The starting design is a nanobody that sits against a RelE/ParE family toxin from Prevotellaceae, part of a type II toxin-antitoxin system.

Target sequence: MELRWLPFASEQLRADMQYVVDNFGEITAKKSLRRILDKVNELRKNPDIGIWDKKFSSDGIKVRHLNIGPNMVFYLIDRYEVVVIAVMHCKQSSYVINRAIRYALKNFFES

Starting nanobody: EVQLVESGGGVVQPGGSLRLSCVASRISISNRAMAWYRQTPGNQRDWLATILPGGGTNYADSVKGRFTVSRDNAKNTVYLQMNSLRPEDTALYYCRDFFNDYWGQGTLVTVSS

Co-folded model of the target and the binder:
Amino acid sequence: MELRWLPFASEQLRADMQYVVDNFGEITAKKSLRRILDKVNELRKNPDIGIWDKKFSSDGIKVRHLNIGPNMVFYLIDRYEVVVIAVMHCKQSSYVINRAIRYALKNFFES
Amino acid sequence: EVQLVESGGGVVQPGGSLRLSCVASRISISNRAMAWYRQTPGNQRDWLATILPGGGTNYADSVKGRFTVSRDNAKNTVYLQMNSLRPEDTALYYCRDFFNDYWGQGTLVTVSS
């Protein structure tokens, strides 16, 4: 499977890692980033391992996520690609998460 | 202005086949999630099938194995191949640009002896 990061998800990850740099230092941020990237890379071999999010899925748009520490990484499967949609904190509300997922998919699939 | 125009509907006997087309104008479907729905009188629209930009497809259980959604980006067209048609498939069929909420006007399919 190919792995694609939507621009929204990439920016969220960048911002999260900058926060870790600013508050905990560069070494901690590099370890955190590596852990996230390694887990997401597992989707290339096993795209079905994420939790299916029925509440963020509808009408043939099937959204899944991985839990990686306090982070949720949302994705979908589009034939030969795993598409990473968003990186959200686990304490964020379902409303905020749903809005972020719809924003990322709409802006990407609109272009 | 954006338009989605469905065609290919008609009258067919049970067990028969039809292919519906949805031609888009003023937008490119190549980067869009496109979907098919149907509606019977007095009921809400039912989702049938979705095709994602990379060619990934998902189907409602009621049509899985009988209906196939596909796309031809060069013709800016989405298709719904309907096989083994049944009287309960009689409906007005709609194409949708899912995330932008553009809908076509529908094409009528009647499955009758």

Residues are numbered sequentially along each chain, not by an antibody scheme. The binder's Tyr37, Trp47, Thr50 and Arg96 gather around the target's Asp59–Gly60 loop. The backbone of Gly54, Gly55 and Gly56 in CDR2 hydrogen-bonds to the target's Asp78, while CDR1 and CDR3 reach the toxin's C-terminal helix and tail.

All structures and binding changes here are computational predictions, unconfirmed by measurement. Each round makes substitutions in the best design so far, the incumbent, and is compared with it.

What happens with valine in place of Thr50 and leucine in place of Phe98? Thr50 hydrogen-bonds to the backbone of the target's Asp59 and touches Gly60, while Phe98 rests on the target's Asp59 and Ile61. Predicted affinity increases, and both substitutions are carried forward. Val50 gives up the hydrogen bond but stays against Gly60, Leu98 keeps the old contacts, and the binder's Asn31 and Pro53 now reach the target's Phe108. Aliphatic side chains may fit better here, though neither can be credited alone.

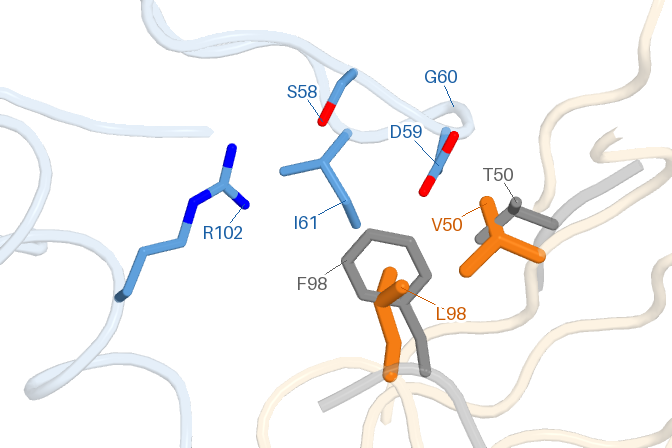
Val50 and Leu98 near the target's Asp59, Gly60 and Ile61, with old side chains gray, new ones orange and target residues blue. Here and below, any dashes link polar atoms that lie close in one sampled model; a bond that most other predictions lack is treated as absent in the text.

How does lysine fare in place of Leu98, which lies against the target's Asp59 and Ile61? The variant is expected to be a weaker binder. Lys98 forms a salt bridge with Asp59 and a hydrogen bond with the target's Ser58, but the newly gained contacts with Phe108 disappear. The salt bridge may not repay the cost of stripping water from a charge beside Ile61.

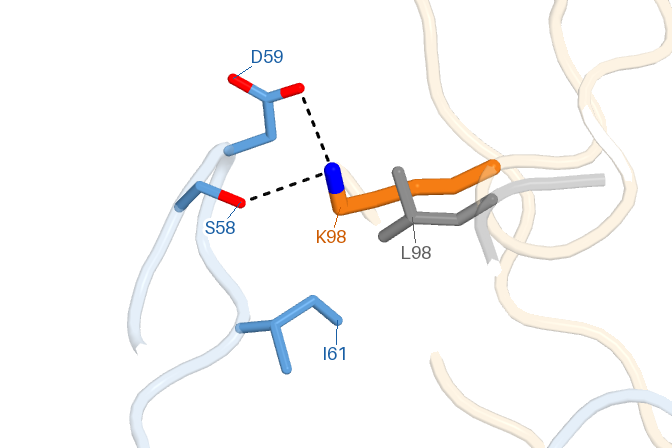
Lysine in place of Leu98, with the target's Ser58, Asp59 and Ile61.

What about tyrosine in place of both Asn31 and Asn100? Asn31 hydrogen-bonds to the target's Asn107 and Phe108, and Asn100 to the backbone of its Lys106. Predicted affinity is essentially unchanged, so the incumbent stays. Tyr31 bonds backbone to backbone with the target's Ser111, and Tyr100 finds no lasting partner. A new salt bridge from the binder's Arg32 to the target's Glu110 may offset the losses.

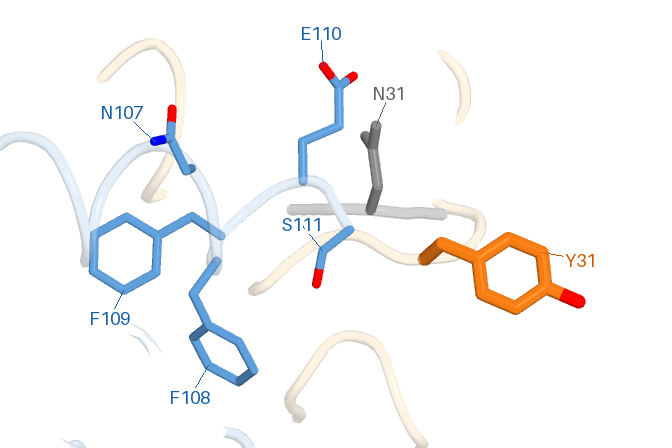
Tyrosine in place of Asn31, with target residues Asn107 through Ser111.

What follows from arginine in place of Asn31 and asparagine in place of Gly54? Asn31 meets the target's Asn107, Phe108 and Phe109, and the Gly54 backbone bonds to its Asp78. The pair is strongly disfavored by the calculation. The nanobody shifts, Arg31 only grazes the target's Glu110, and Asn54 has no steady partner. The shift also brings the binder's Asp97 near Glu110, so repulsion may add to the lost hydrogen bonds.

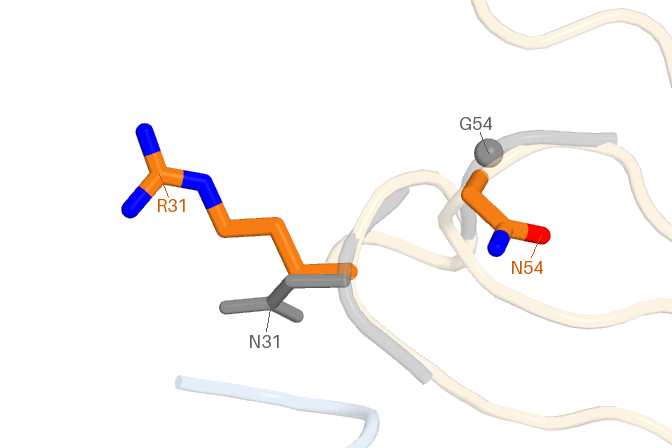
Arg31 and Asn54, with the old binder laid onto the new pose and no target residue close enough to draw.

What does asparagine in place of Val50 do, together with serine in place of Leu52? Val50 touches the target's Gly60, and Leu52 its Ile61 and Asp78. The variant underperforms badly in silico. No reliable binding arrangement emerges, so its contacts cannot be read. Making both side chains polar plausibly removes hydrophobic support from CDR2.

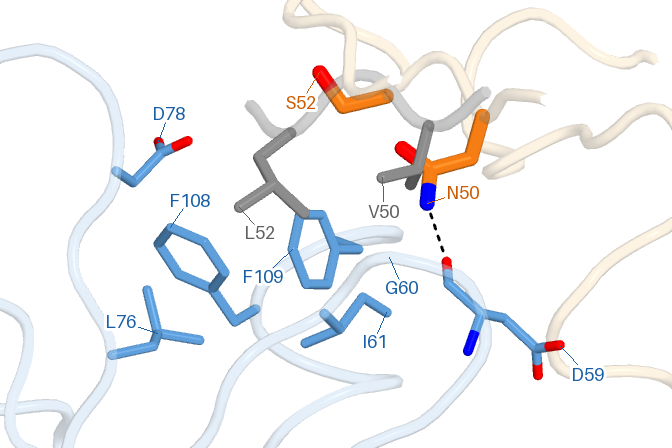
Asn50 and Ser52 near the target's Gly60, Ile61, Asp78 and Phe108.

How does lysine do in place of Phe99, whose ring lies among the target's Ile61, Arg102, Leu105 and Lys106? This design outperforms the incumbent in silico and replaces it. Lys99 hydrogen-bonds with Lys106 and lies against the target's Glu110, which now forms a salt bridge with the binder's Arg32. Asn31 moves to a backbone bond with the target's Ser111. A flexible, positive side chain probably suits the helix end and acidic tail better than a rigid ring.

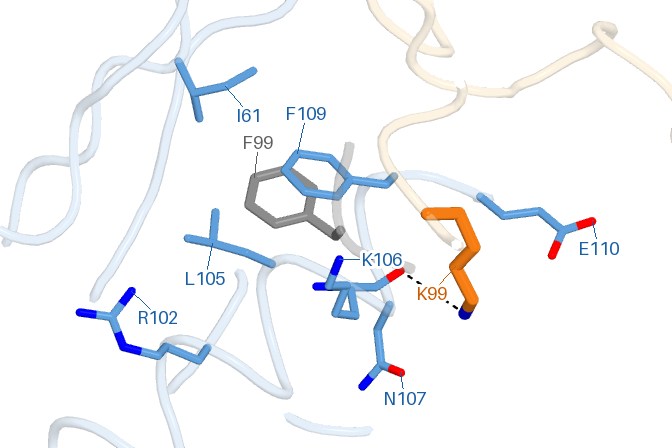
Lysine in place of Phe99, with the target's Ile61, Leu105, Lys106 and Glu110.

What comes of glycine in place of Arg32 and glutamate in place of Asn58? Arg32 pairs with the target's Glu110, and Asn58 hydrogen-bonds to the backbone of its Gly60. Predicted affinity decreases sharply. Glu58 gains a salt bridge with the target's Lys62, but Gly32 merely brushes Phe109, and CDR1 loses its backbone bonds to the target's Phe109 and Ser111. A loosened CDR1 is a likely cause, although either substitution could contribute.

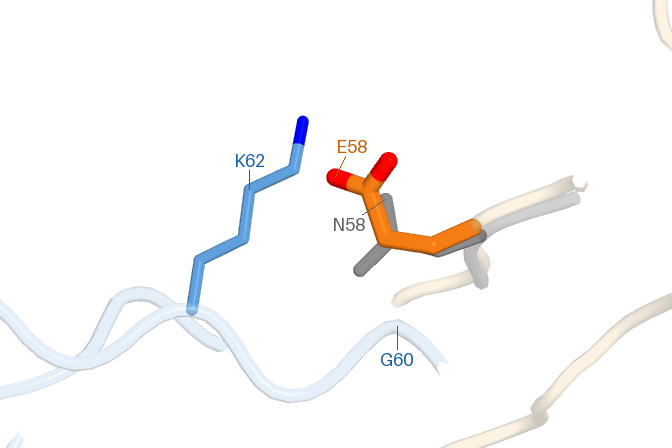
Glutamate in place of Asn58, with the target's Gly60 and Lys62.

What about valine in place of Leu98, which now touches the target's Phe109 and bonds through its backbone to Lys106? The calculation has no real preference, and leucine stays. Val98 still meets Phe109. The binder's Arg96 loses its salt bridge to the target's Asp59, while Lys99 trades its bonds with Lys106 for a salt bridge to Glu110. A smaller nonpolar side chain appears sufficient.

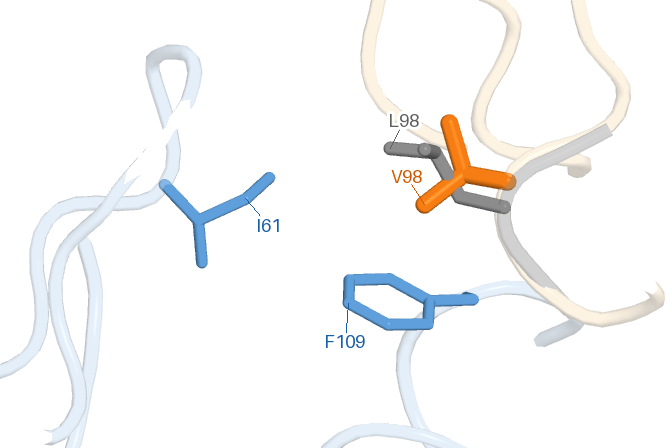
Valine in place of Leu98, with the target's Ile61 and Phe109.

What is the effect of proline in place of Leu52, which rests against the target's Asp78 and Phe108? A weaker binder is expected. Pro52 keeps both neighbors, but the binder's Pro53 leaves the target's Phe109, and its Asp101 loses a salt bridge with the target's Lys106. Proline's short, constrained ring may position the loop less well.

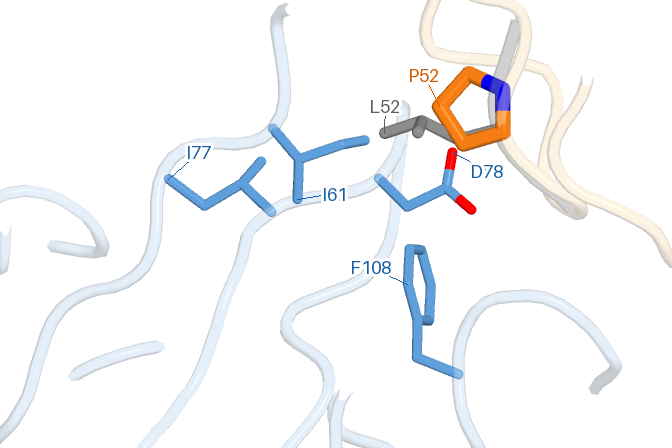
Proline in place of Leu52, with the target's Ile61, Asp78 and Phe108.

What does asparagine do alone in place of Gly54, whose backbone bonds to the target's Asp78? Predicted affinity holds about level, and glycine is retained. Asn54 keeps that bond and adds hydrogen bonds to the target's Arg79 and Glu81, which may gain little over bonding with water. This points to Arg31, or the combination, in the earlier paired loss, though the incumbent has since changed.

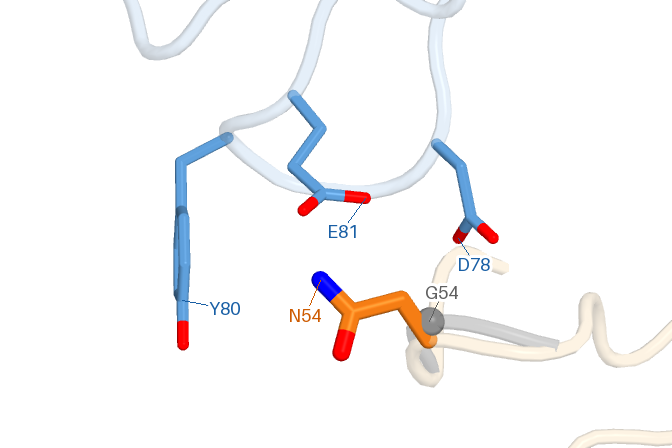
Asparagine in place of Gly54, with the target's Asp78, Tyr80 and Glu81.

How do histidine in place of Arg32 and arginine in place of Gly56 fare? Arg32 holds the salt bridge to the target's Glu110, and the Gly56 backbone bonds to its Asp78. The calculation heavily disfavors the variant. His32 touches Glu110 without a salt bridge, while Arg56 keeps the backbone bond and spreads over the target's Ile77 through Arg79. The lost charge at 32 or strain from a side chain in the glycine-rich turn could be responsible.

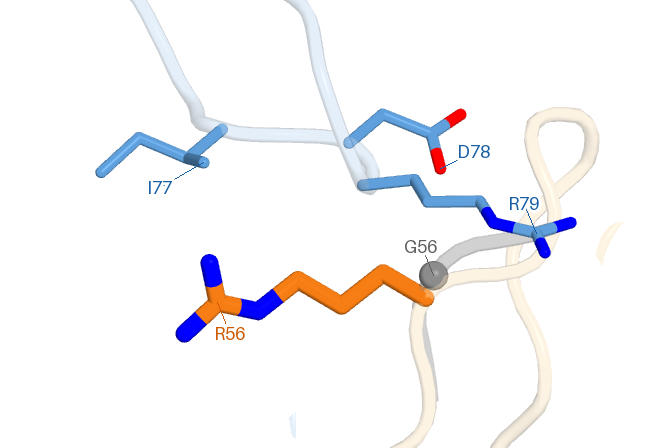
Arginine in place of Gly56, with the target's Ile77, Asp78 and Arg79.

What happens with asparagine in place of Pro53 and glycine in place of Lys99? Pro53 lies on the target's Phe108 and Phe109, and Lys99 engages its Lys106 and Glu110. The result is expected to be a much weaker binder. Asn53 hydrogen-bonds to the backbone of both phenylalanines, but Gly99 keeps only its backbone bond to Lys106, and the binder's Arg32 lets go of Glu110. Losing both proline's rigidity and lysine's reach may unsettle the hold on the tail.

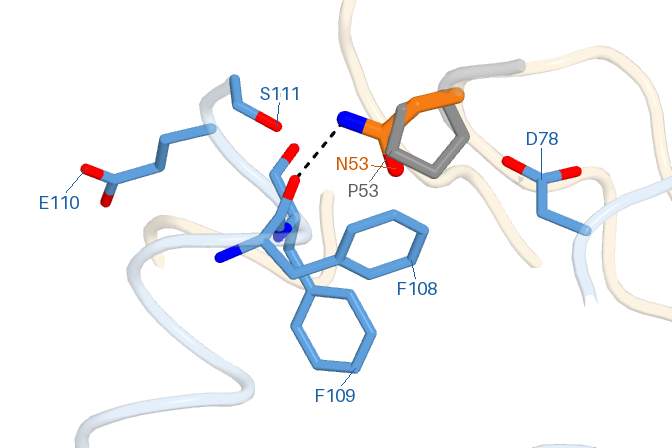
Asparagine in place of Pro53, with the target's Asp78 and Phe108 through Ser111.

What about methionine in place of Ala33, which touches the target's Phe109 and bonds to it backbone to backbone? Predicted affinity decreases steeply. Met33 reaches the target's Leu105 but loses that backbone bond. The binder's Asn31 also parts from the target's Ser111, and Leu52 and Pro53 from Phe108. The longer side chain probably wedges the tail away.

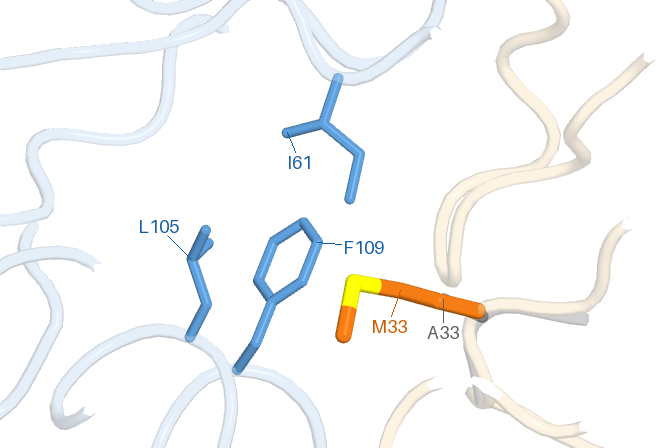
Methionine in place of Ala33, with the target's Ile61, Leu105 and Phe109.

And leucine in place of the same Ala33, close against the target's Phe109? It too underperforms in silico by a wide margin. Leu33 touches the target's Ile61, Leu105 and Phe109, yet the same backbone bonds and Phe108 contacts vanish. The repetition suggests that bulk is the problem, even where the chemistry matches.

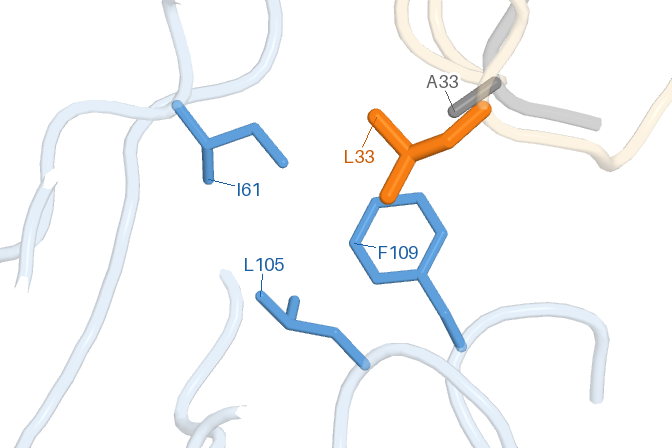
Leucine in place of Ala33, with the target's Ile61, Leu105 and Phe109.

How does serine alone do in place of Leu52, the neighbor of the target's Asp78 and Phe108? The substitution is disfavored by the calculation. Ser52 still touches Phe108 but no longer Asp78, and the binder's Gly55 loses its bond to that aspartate. Like proline, serine seems too short to fill leucine's space.

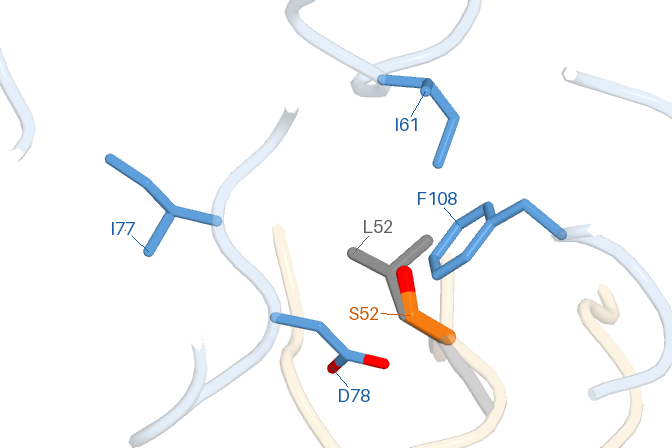
Serine in place of Leu52, with the target's Ile61, Asp78 and Phe108.

What results from arginine in place of Ser30 and phenylalanine in place of Leu98? Ser30 has no regular partner, while Leu98 meets the target's Lys106 and Phe109. The variant is expected to bind about as well as the incumbent, which stays. Arg30 remains unengaged, and Phe98 nestles against the target's Ile61 and Phe109. Position 98 seems to accept nonpolar side chains of several sizes.

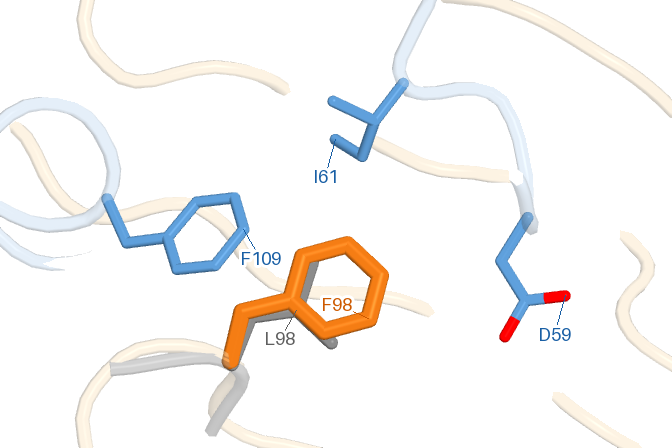
Phenylalanine in place of Leu98, with the target's Asp59, Ile61 and Phe109.

What about valine in place of Ala33 and histidine in place of Gly56? Their backbones bond to the target's Phe109 and Asp78, respectively. Predicted affinity decreases greatly. His56 keeps its bond and covers the target's Ile77 through Arg79. Val33 touches the target's Phe108 and Phe109 but loses its bond, and CDR1 releases Glu110 and Ser111. This fits crowding at 33, although His56 may share the blame.

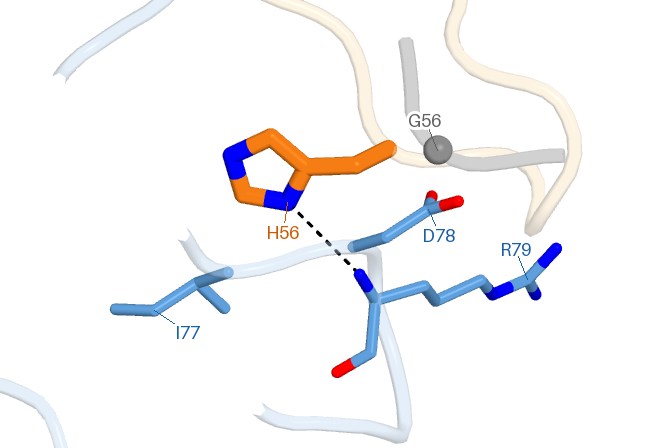
Histidine in place of Gly56, with the target's Ile77, Asp78 and Arg79.

What do isoleucine in place of Asn31 and tyrosine in place of Gly56 bring? Asn31 bonds backbone to backbone with the target's Ser111, and Gly56 bonds to its Asp78. A far weaker binder is predicted. Ile31 only skims the tail, while Tyr56 keeps the Asp78 bond and adds one to the backbone of the target's Gly60. The binder's Leu98 and Asp101 lose their bonds to the target's Lys106. Bulk at 56 is again suspect, but is not isolated.

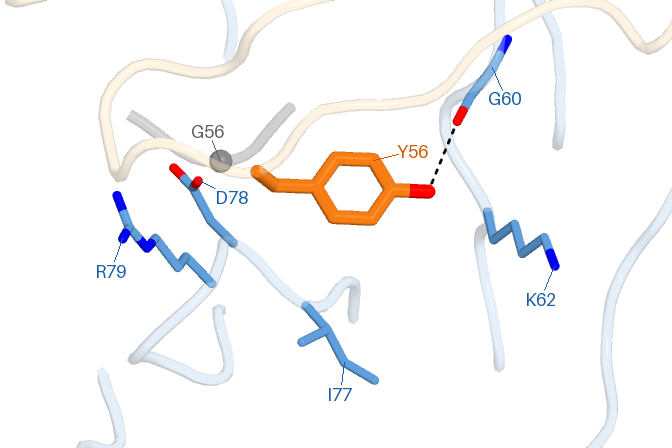
Tyrosine in place of Gly56, with the target's Gly60, Lys62, Asp78 and Arg79.

What happens with serine in place of Gly54 and glutamate in place of Leu98? Gly54 bonds to the target's Asp78, and Leu98 meets its Lys106 and Phe109. The pair falls far behind in silico, and the calculation cannot place the nanobody with confidence. Since position 54 tolerates asparagine, the likelier cause is a negative charge among hydrophobic residues and near the target's Asp59.

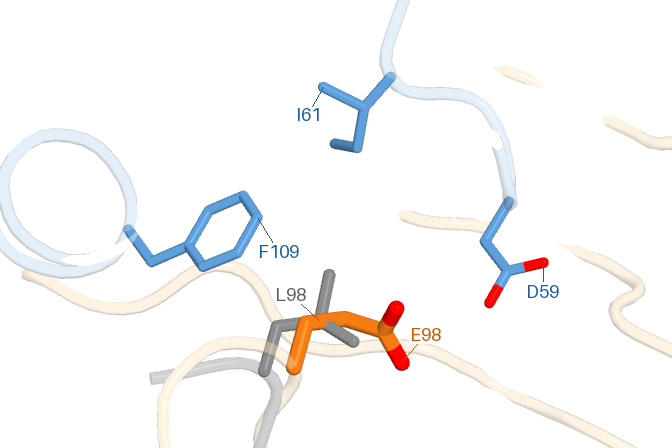
Glutamate in place of Leu98, laid onto the earlier design's pose, with the target's Asp59, Ile61 and Phe109.

The best design overall carries valine in place of Thr50, leucine in place of Phe98 and lysine in place of Phe99. It is expected to be a much stronger binder than the start, and its interface is modelled with confidence.

Final nanobody: EVQLVESGGGVVQPGGSLRLSCVASRISISNRAMAWYRQTPGNQRDWLAVILPGGGTNYADSVKGRFTVSRDNAKNTVYLQMNSLRPEDTALYYCRDLKNDYWGQGTLVTVSS

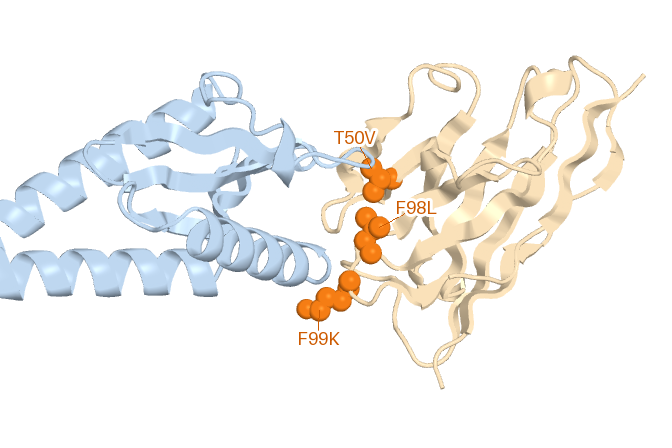
The whole final complex, with the target pale blue, the binder pale orange and the side chains that differ from the start as orange spheres.

The predictions favor a binder that holds the target's Asp59 loop, Asp78 and C-terminal end together. At the loop, the binder's Tyr37, Trp47 and Arg96 engage Asp59, though their importance is untested, and Val50 and Asn58 meet Gly60. At Asp78, the backbone of binder residues 54 to 56 supplies hydrogen bonds, with Leu52 alongside, where it does better than proline or serine.

At the C-terminal end, the calculation favors a small Ala33 that lets the backbones pair, and a nonpolar residue at 98 beside the target's Phe109. Pro53 covers the target's Phe108 and Phe109. Positive side chains at 32 and 99 suit the target's Glu110, while the binder's Asp101 pairs with its Lys106.

The predictions argue against bulk at 33, charge at 98 and shorter residues at 52. Large residues at 56 and replacements for Arg32 also fare poorly, though only in paired substitutions. Extra salt bridges or hydrogen bonds bring no predicted gain when the hold on the target's tail is lost.